The target is a PTS EIIB type-2 domain-containing protein from Bacillota.

Target sequence: MKKIQTVCGFGCGSSLLLRMKIQDVLKEQGLEADVFCGDVGTANATPCDAIFTSAELADRIKERASVPVIVINSFVDKKEITDKVLQYFQEEGM

Starting minibinder sequence: SYDGIFARFEEFLAEAERLRRQGPSRAERRRFAQRMIDDIERNFDLSDEQRDIVREFARSLERDLQ

Modelled complex:
């Protein structure tokens, strides 16, 4: 089962919201993953299979990332979130 | 549906970010979180699962305001 870390914005609320939206997409698409919130300071040291993050944090995360980093530009754009979740699973061979 | 609830979460997140810069007291932070819960529960017909999620998010915003 994939472990997906969300890291976005400042504080717990933004990461939690992105986590909840990704979980909703996974349910709709019949996919399974363990989605959890992370912290920007420790994100790259935390074991996971992928990091979903905001554009604001993307360059910082990508600098040291050892896993795929998926950037979500608009948290209100359900199509973007769905497409990028599906693209990640397709690239990982399902 | 969660789409309306998530849109409301986004609005409260933005409001929380503005309130945080004002240095809110503990009482003010708790009132903000409770207002969010009351507003969403009043305006949406929430399932038990949805109610739990609203409360979880409100508590996360309360912590962010510290």
């Amino acid at each position: 089962m994939k472990k997906i870390q969300t890291v976005c914005g400042f504080g717990c609320g933004s990461s939690l919201l992105l986590r909840m939206k990704i979980q909703d997409v996974l349910k709709e698409q019949g996919l399974e993953a363990d989605v959890f919130c992370g912290d920007v300071g420790t994100a790259n040291a935390t074991p996971c299979d992928a990091i979903f993050t905001s554009a604001e944090l993307a360059d910082r995360i990508k600098e040291r990332a050892s896993v795929p980093v998926i950037v979500i530009n608009s948290f209100v754009d359900k199509k973007e979130i769905t497409d990028k979740v599906l693209q990640y699973f397709q690239e990982e061979g399902m | 549906s969660y789409d309306g609830i998530f849109a409301r979460f986004e609005e409260f997140l933005a409001e929380a970010e503005r309130l945080r810069r004002q240095g809110p007291s503990r009482a003010e932070r708790r009132r903000f979180a409770q207002r969010m819960i009351d507003d969403i529960e009043r305006n949406f017909d929430l399932s038990d699962e949805q109610r739990d999620i609203v409360r979880e998010f409100a508590r996360s915003l309360e912590r962010d305001l510290q």

All structures and outcomes here are computational predictions about the binding interface, not measurements.

## Round 1: Glu56Asp and Phe57Val

The verdict on the binder's Glu56Asp and Phe57Val variant is much weaker predicted binding. In the starting design's third helix, Glu56 forms a salt bridge with target Arg19 and touches target Leu16 and Met20, while Phe57 covers target Gly13 and Leu16. The variant cannot be placed reliably on the target. Both shorter side chains may fall short of their partners, though their effects cannot be separated.

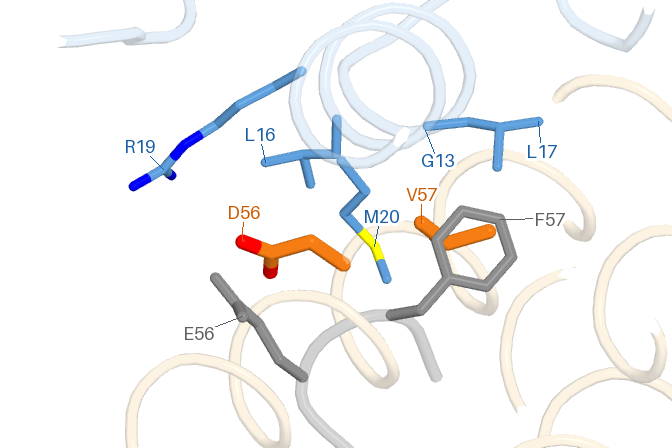
Phe57Val and Glu56Asp, with old side chains in gray, new ones in orange, and target Gly13, Leu16, Leu17, Arg19 and Met20 in blue. The close-ups each come from a single predicted structure, whose polar contacts are dashed; some don't hold up in repeat predictions, and the text doesn't count them.

## Round 2: Phe6Met and Phe9Val

After Phe6Met and Phe9Val, the binder is predicted to hold the target far more loosely than the starting design does. Both rings extend from the first helix onto target Leu17 and Met20, and Phe6 also reaches target Lys21 and Asp24. No dependable binding mode remains, perhaps because a flexible methionine and a small valine together cannot cover this greasy patch.

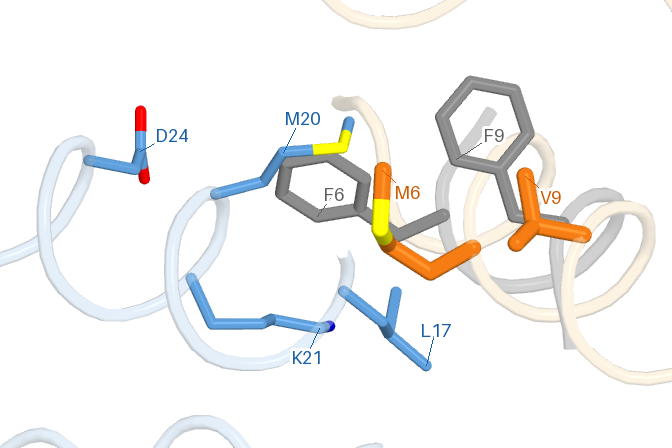
Phe6Met and Phe9Val beside target Leu17, Met20, Lys21 and Asp24.

## Round 3: Asp3His and Ile53Met

What Asp3His and Ile53Met do together is boost predicted binding, making this the best design so far. In the first helix, Asp3 pairs with target Lys78 but sits near the like charge of target Asp24, whereas histidine makes no lasting contact. In the third helix, Met53 rests on target Met20, as isoleucine does. Binder Phe6 loses touch with target Leu17. The gain could reflect less repulsion, a better fit for methionine, or both.

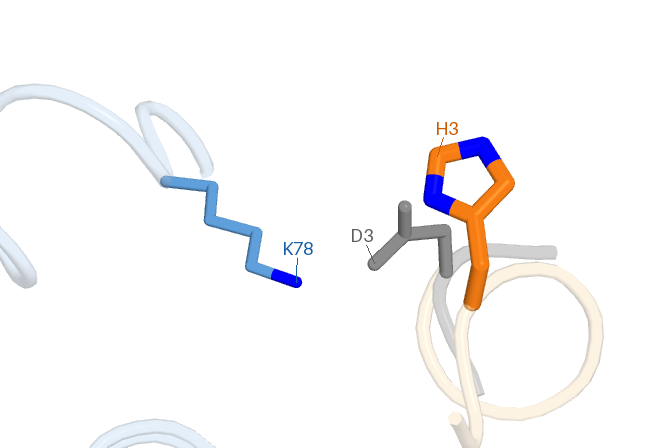
Asp3His shown with target Lys78.

## Round 4: Glu56Gly

When introduced into this new design, Glu56Gly severely impairs modelled binding. Glycine has no side chain to replace glutamate's salt bridge with target Arg19 or its contact with target Leu16, and the binder's placement becomes uncertain. Glycine also tends to destabilize helices, which may add to the damage.

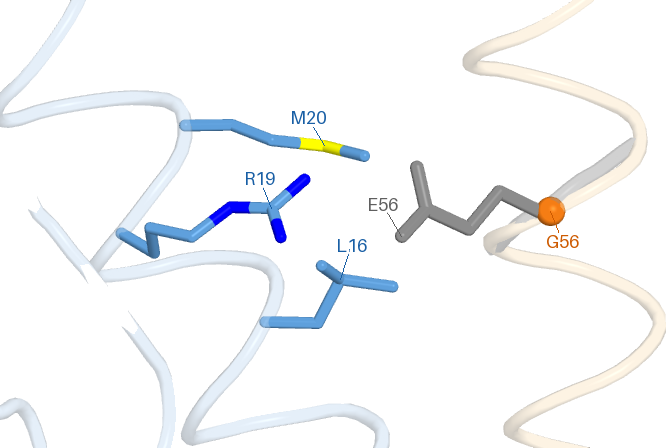
Glu56Gly overlaid on the earlier design's pose, near target Leu16, Arg19 and Met20.

## Round 5: Glu10Tyr and Glu56Gly

Against the target, Glu10Tyr with Glu56Gly makes for a much worse predicted binder. Glu10, in the first helix, pairs with target Lys21 and leans on target Val76. With Glu56 also replaced, the acids facing target Lys21 and Arg19 are both gone, and no convincing complex emerges. Since Glu56Gly is so harmful alone, this says little about tyrosine.

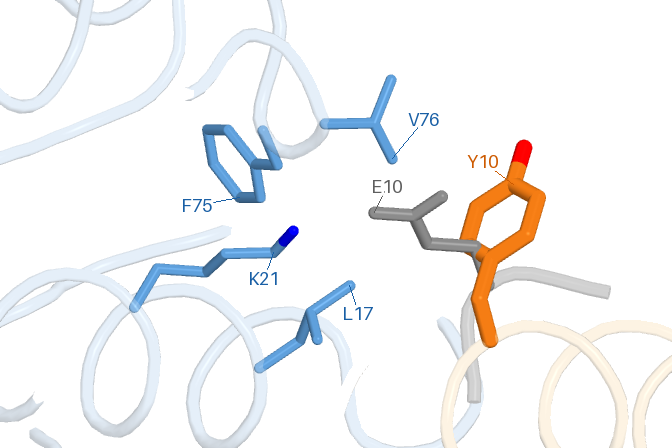
Glu10Tyr among target Leu17, Lys21, Phe75 and Val76.

## Round 6: Ser1Lys and Met53Leu

Given Ser1Lys and Met53Leu, computed binding drops sharply. Ser1, at the binder's tip, only grazes target Asp24 and Glu28, while Met53 lies against target Met20. Branched leucine may fit that spot less well than methionine, but the lysine could also be responsible, and the modelled complex is too uncertain to tell.

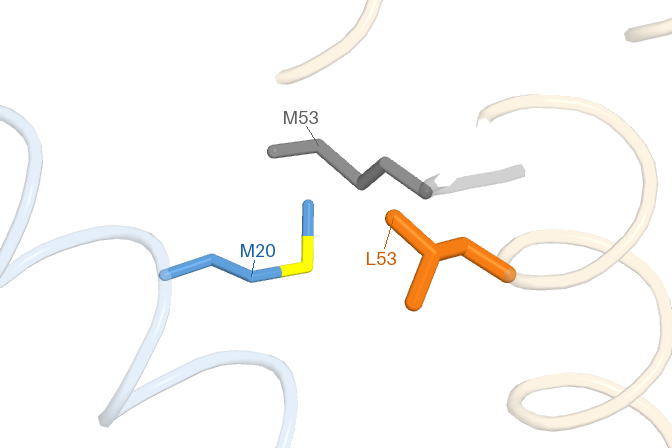
Met53Leu next to target Met20.

## Round 7: Met53Ile

For the Met53Ile variant, the predicted verdict is a greatly impaired binder, with no trustworthy position on the target. Restoring isoleucine while keeping His3 isolates position 53 and shows that methionine matters in this setting. Its long, unbranched chain may settle better against target Met20. Still, isoleucine touches that same residue in the starting design, so contacts alone do not explain the size of the loss.

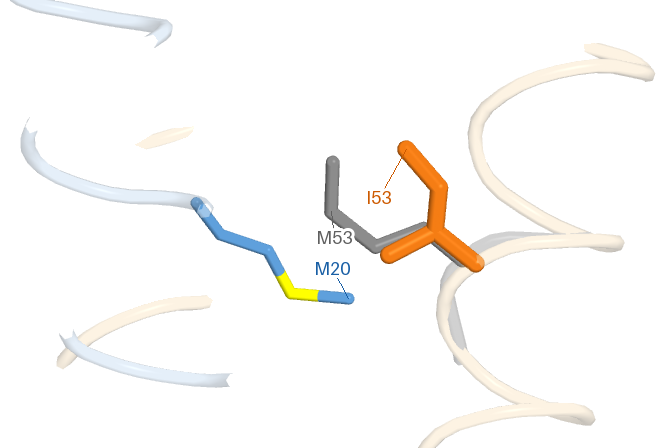
Met53Ile superimposed on the earlier design's pose, with target Met20.

## Round 8: Glu10Asp

After Glu10Asp, the binder is expected to grip the target more tightly than the best design so far, and the replacement is carried forward. Aspartate keeps both the salt bridge to target Lys21 and the contact with target Val76. With the partners unchanged, the reason is not evident, although a shorter acid may give up less freedom of movement on binding.

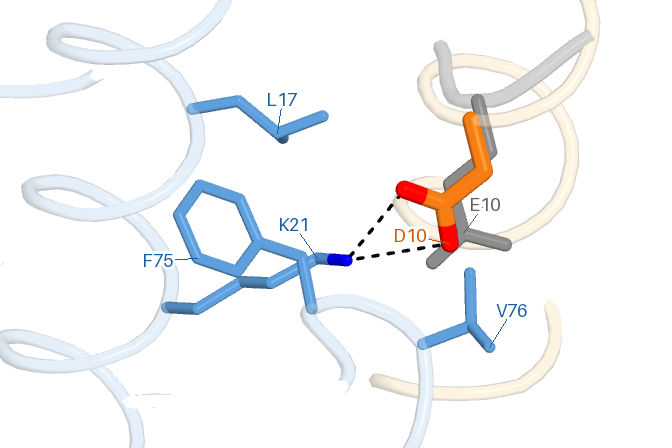
Glu10Asp with target Leu17, Lys21, Phe75 and Val76.

## Round 9: Tyr2Thr

Tyr2Thr basically leaves predicted binding as it was, so tyrosine stays. At the start of the first helix, Tyr2 lies against target Lys21 and Lys78 and hydrogen bonds to the backbone of target Phe75. Threonine merely brushes target Asp24. Giving up the ring's contacts at so little cost suggests that they add little overall.

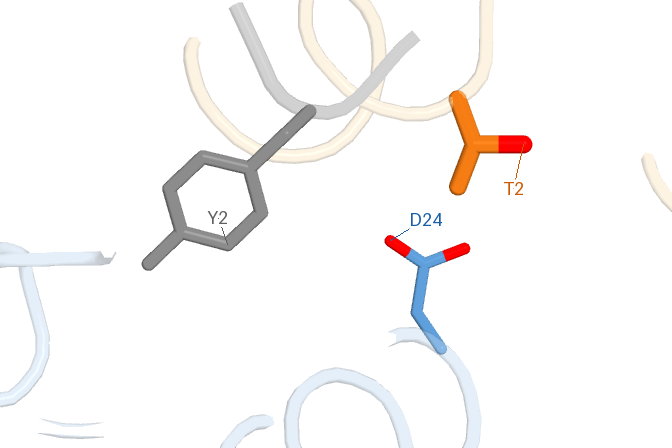
Tyr2Thr near target Asp24, with the old binder laid onto the new pose.

## Round 10: Asp10Ala

Introducing Asp10Ala greatly weakens computed binding and leaves the binder without a well-defined placement. Alanine suits a helix, but it cannot pair with target Lys21 and offers less to target Val76. The loss suggests that aspartate's value lies in its charge as well as its compact size.

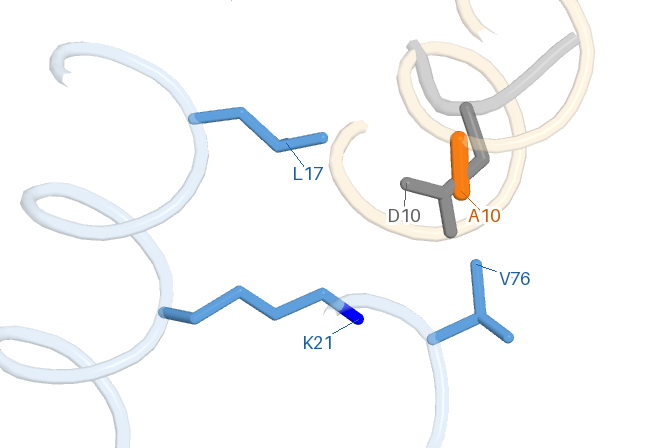
Asp10Ala facing target Leu17, Lys21 and Val76.

## Round 11: Asp10Glu and Arg20Glu

Asp10Glu with Arg20Glu makes for a far poorer binder in the prediction, with no reliable bound arrangement. The first replacement undoes round 8, lengthening the acid that meets target Lys21. The second reverses the charge of a first-helix residue that only skims target Phe10. Earlier designs dock with Glu10, so Arg20Glu probably contributes, though so faint a contact does not explain how.

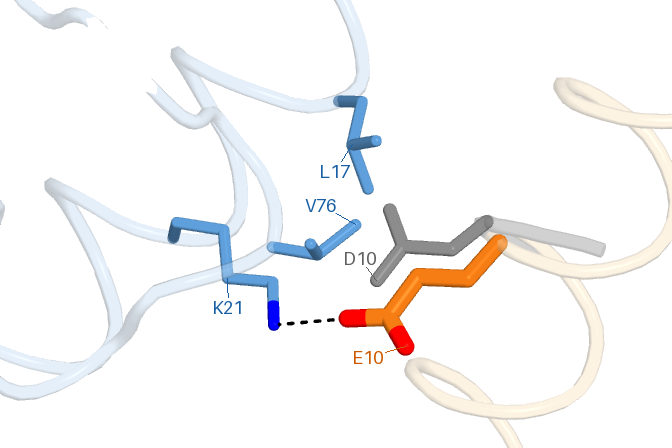
Asp10Glu alongside target Leu17, Lys21 and Val76.

## Round 12: Glu56Gln and Asp64Val

With Glu56Gln and Asp64Val, predicted binding falls steeply, and the complex is no longer well defined. Glutamine lacks the charge that Glu56 offers target Arg19. Asp64, late in the third helix, nestles against target Gly11 and Cys12 and hydrogen bonds to the backbone of target Cys12 and Gly13. A carboxylate suits the exposed backbone NH groups typical of a helix's first turn, and valine's side chain cannot bond to them. Either loss could account for the result.

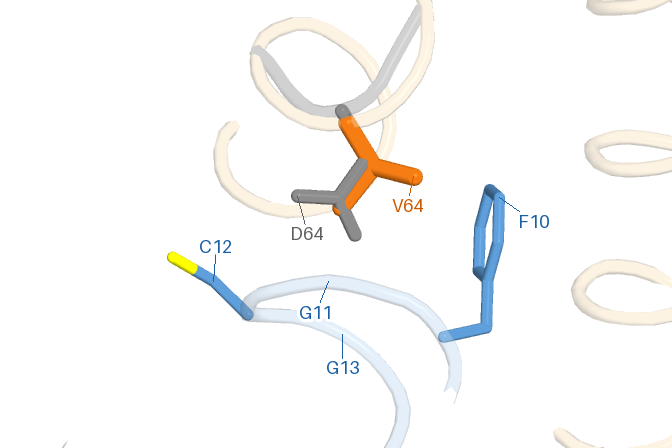
Asp64Val placed on the earlier design's pose, beside target Phe10, Gly11, Cys12 and Gly13.

## Round 13: Ser60Ala

The verdict on Ser60Ala is a roughly equivalent predicted binder, and the best design so far keeps its serine. Both side chains touch target Cys12 from the third helix, which suggests that a small residue is enough here and that the hydroxyl adds little.

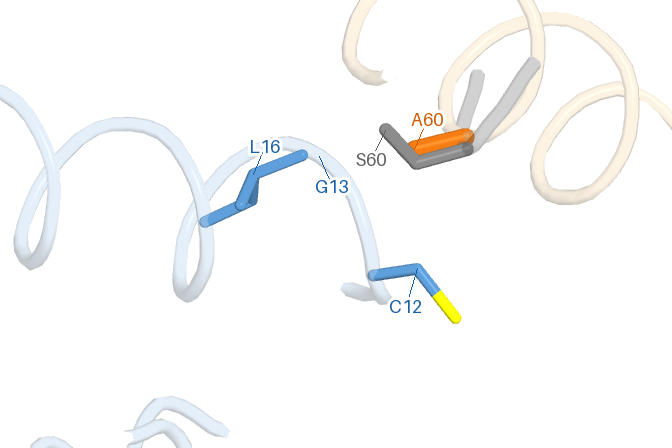
Ser60Ala opposite target Cys12, Gly13 and Leu16.

## Round 14: Tyr2Asn

After Tyr2Asn, the modelled binder holds on more tightly and becomes the best design so far. It trades tyrosine's contacts with target Lys21, Phe75 and Lys78 for close contact and a hydrogen bond with target Asp24. Binder Leu13 also gains a contact with target Gly13. Asparagine's amide can donate a hydrogen bond to an acid, which may be why it helps where threonine, hardly reaching Asp24, does not.

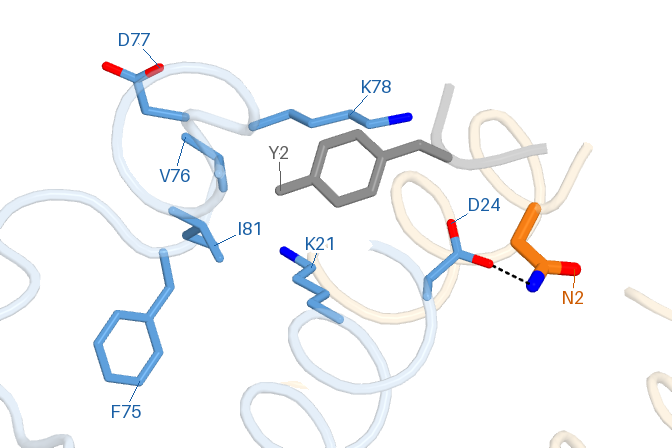
Tyr2Asn amid target residues including Lys21, Asp24, Phe75 and Lys78.

## Round 15: Asp10Val and Glu56Leu

What Asp10Val and Glu56Leu do is drastically reduce predicted binding, leaving no credible docked structure. Hydrophobic side chains could in principle still meet target Val76 from position 10 and target Leu16 and Met20 from position 56. They cannot replace the salt bridges to target Lys21 and Arg19, however, and the result fits the earlier losses on removing either acid.

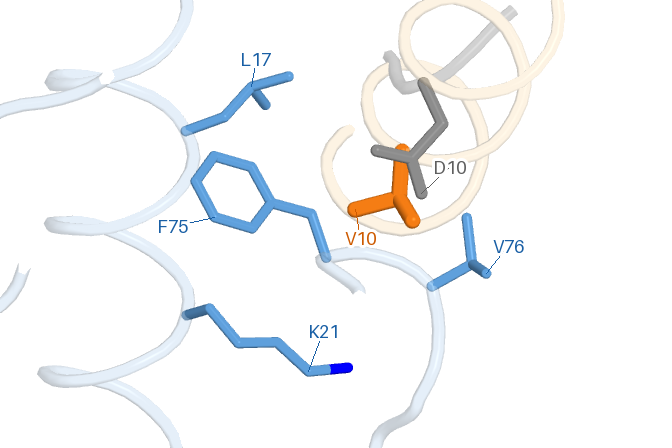
Asp10Val near target Leu17, Lys21, Phe75 and Val76.

## Round 16: His3Asp and Ser60Ala

Introduced together, His3Asp and Ser60Ala improve predicted binding, and both are kept. Where histidine has no stable partner, Asp3 restores the salt bridge to target Lys78, despite the nearby negative charges of target Asp24 and Glu28. Position 60 exchanges the hydrogen bond that serine now makes to the backbone of target Gly13 for alanine's contact with target Cys12. Binder Phe57 loses contact with target Leu16.

Ser60Ala alone changes little in round 13, which hints that Asp3 helps. The surrounding design has changed since then, though, so neither replacement earns sole credit.

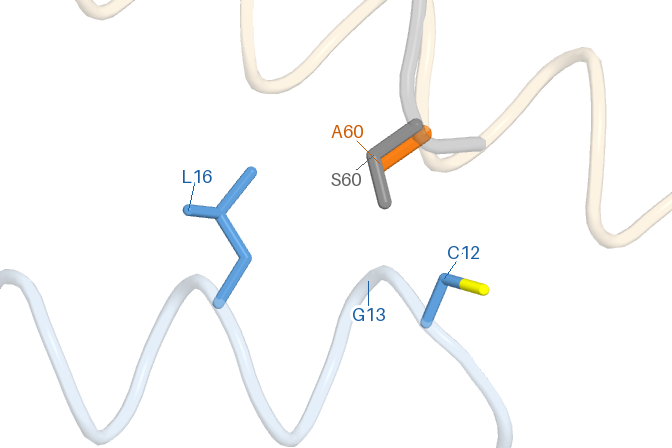
Ser60Ala with target Cys12, Gly13 and Leu16.

## The resulting design

The best design overall comes from round 16 and is predicted to bind far better than the start, with a confidently modelled interface. It carries Tyr2Asn, Glu10Asp, Ile53Met and Ser60Ala, with position 3 back at aspartate.

Final sequence: SNDGIFARFDEFLAEAERLRRQGPSRAERRRFAQRMIDDIERNFDLSDEQRDMVREFARALERDLQ

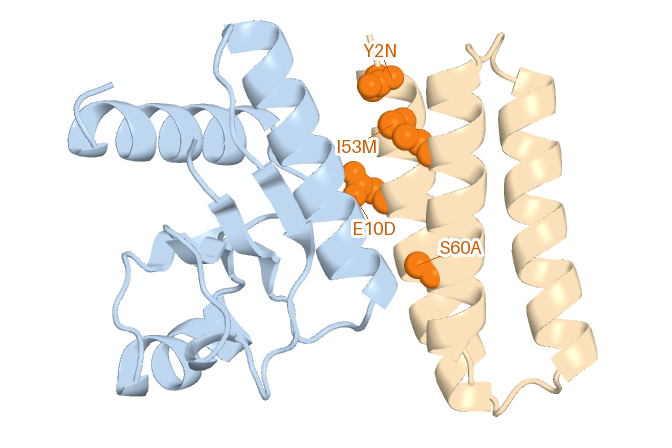
The whole final complex, with the target in pale blue, the binder in pale orange, and side chains that differ from the start as orange spheres.

## What this target wants

The predictions favor hydrophobic cover along the target helix from Gly13 to Met20. Binder Phe6 and Phe9 lie over target Leu17 and Met20, Leu13 and Phe57 sit by target Gly13, and a flexible methionine at position 53 meets target Met20. A small residue at position 60 fits beside target Cys12, which binder Arg63 also touches.

Around that patch, they favor matched polar partners: a short acid at position 10 for target Lys21, glutamate at 56 for target Arg19, and asparagine at 2 for target Asp24. Aspartate at 64 engages the backbone of target Cys12 and Gly13, and aspartate at 3 pairs with target Lys78, although both are changed only alongside other replacements.

The clearest things to avoid are removing the acid at position 10 or 56 and returning to isoleucine at 53, at least alongside His3. Paired replacements also argue, less directly, against shrinking the interface phenylalanines, making position 64 hydrophobic, or reversing the charge of binder Arg20.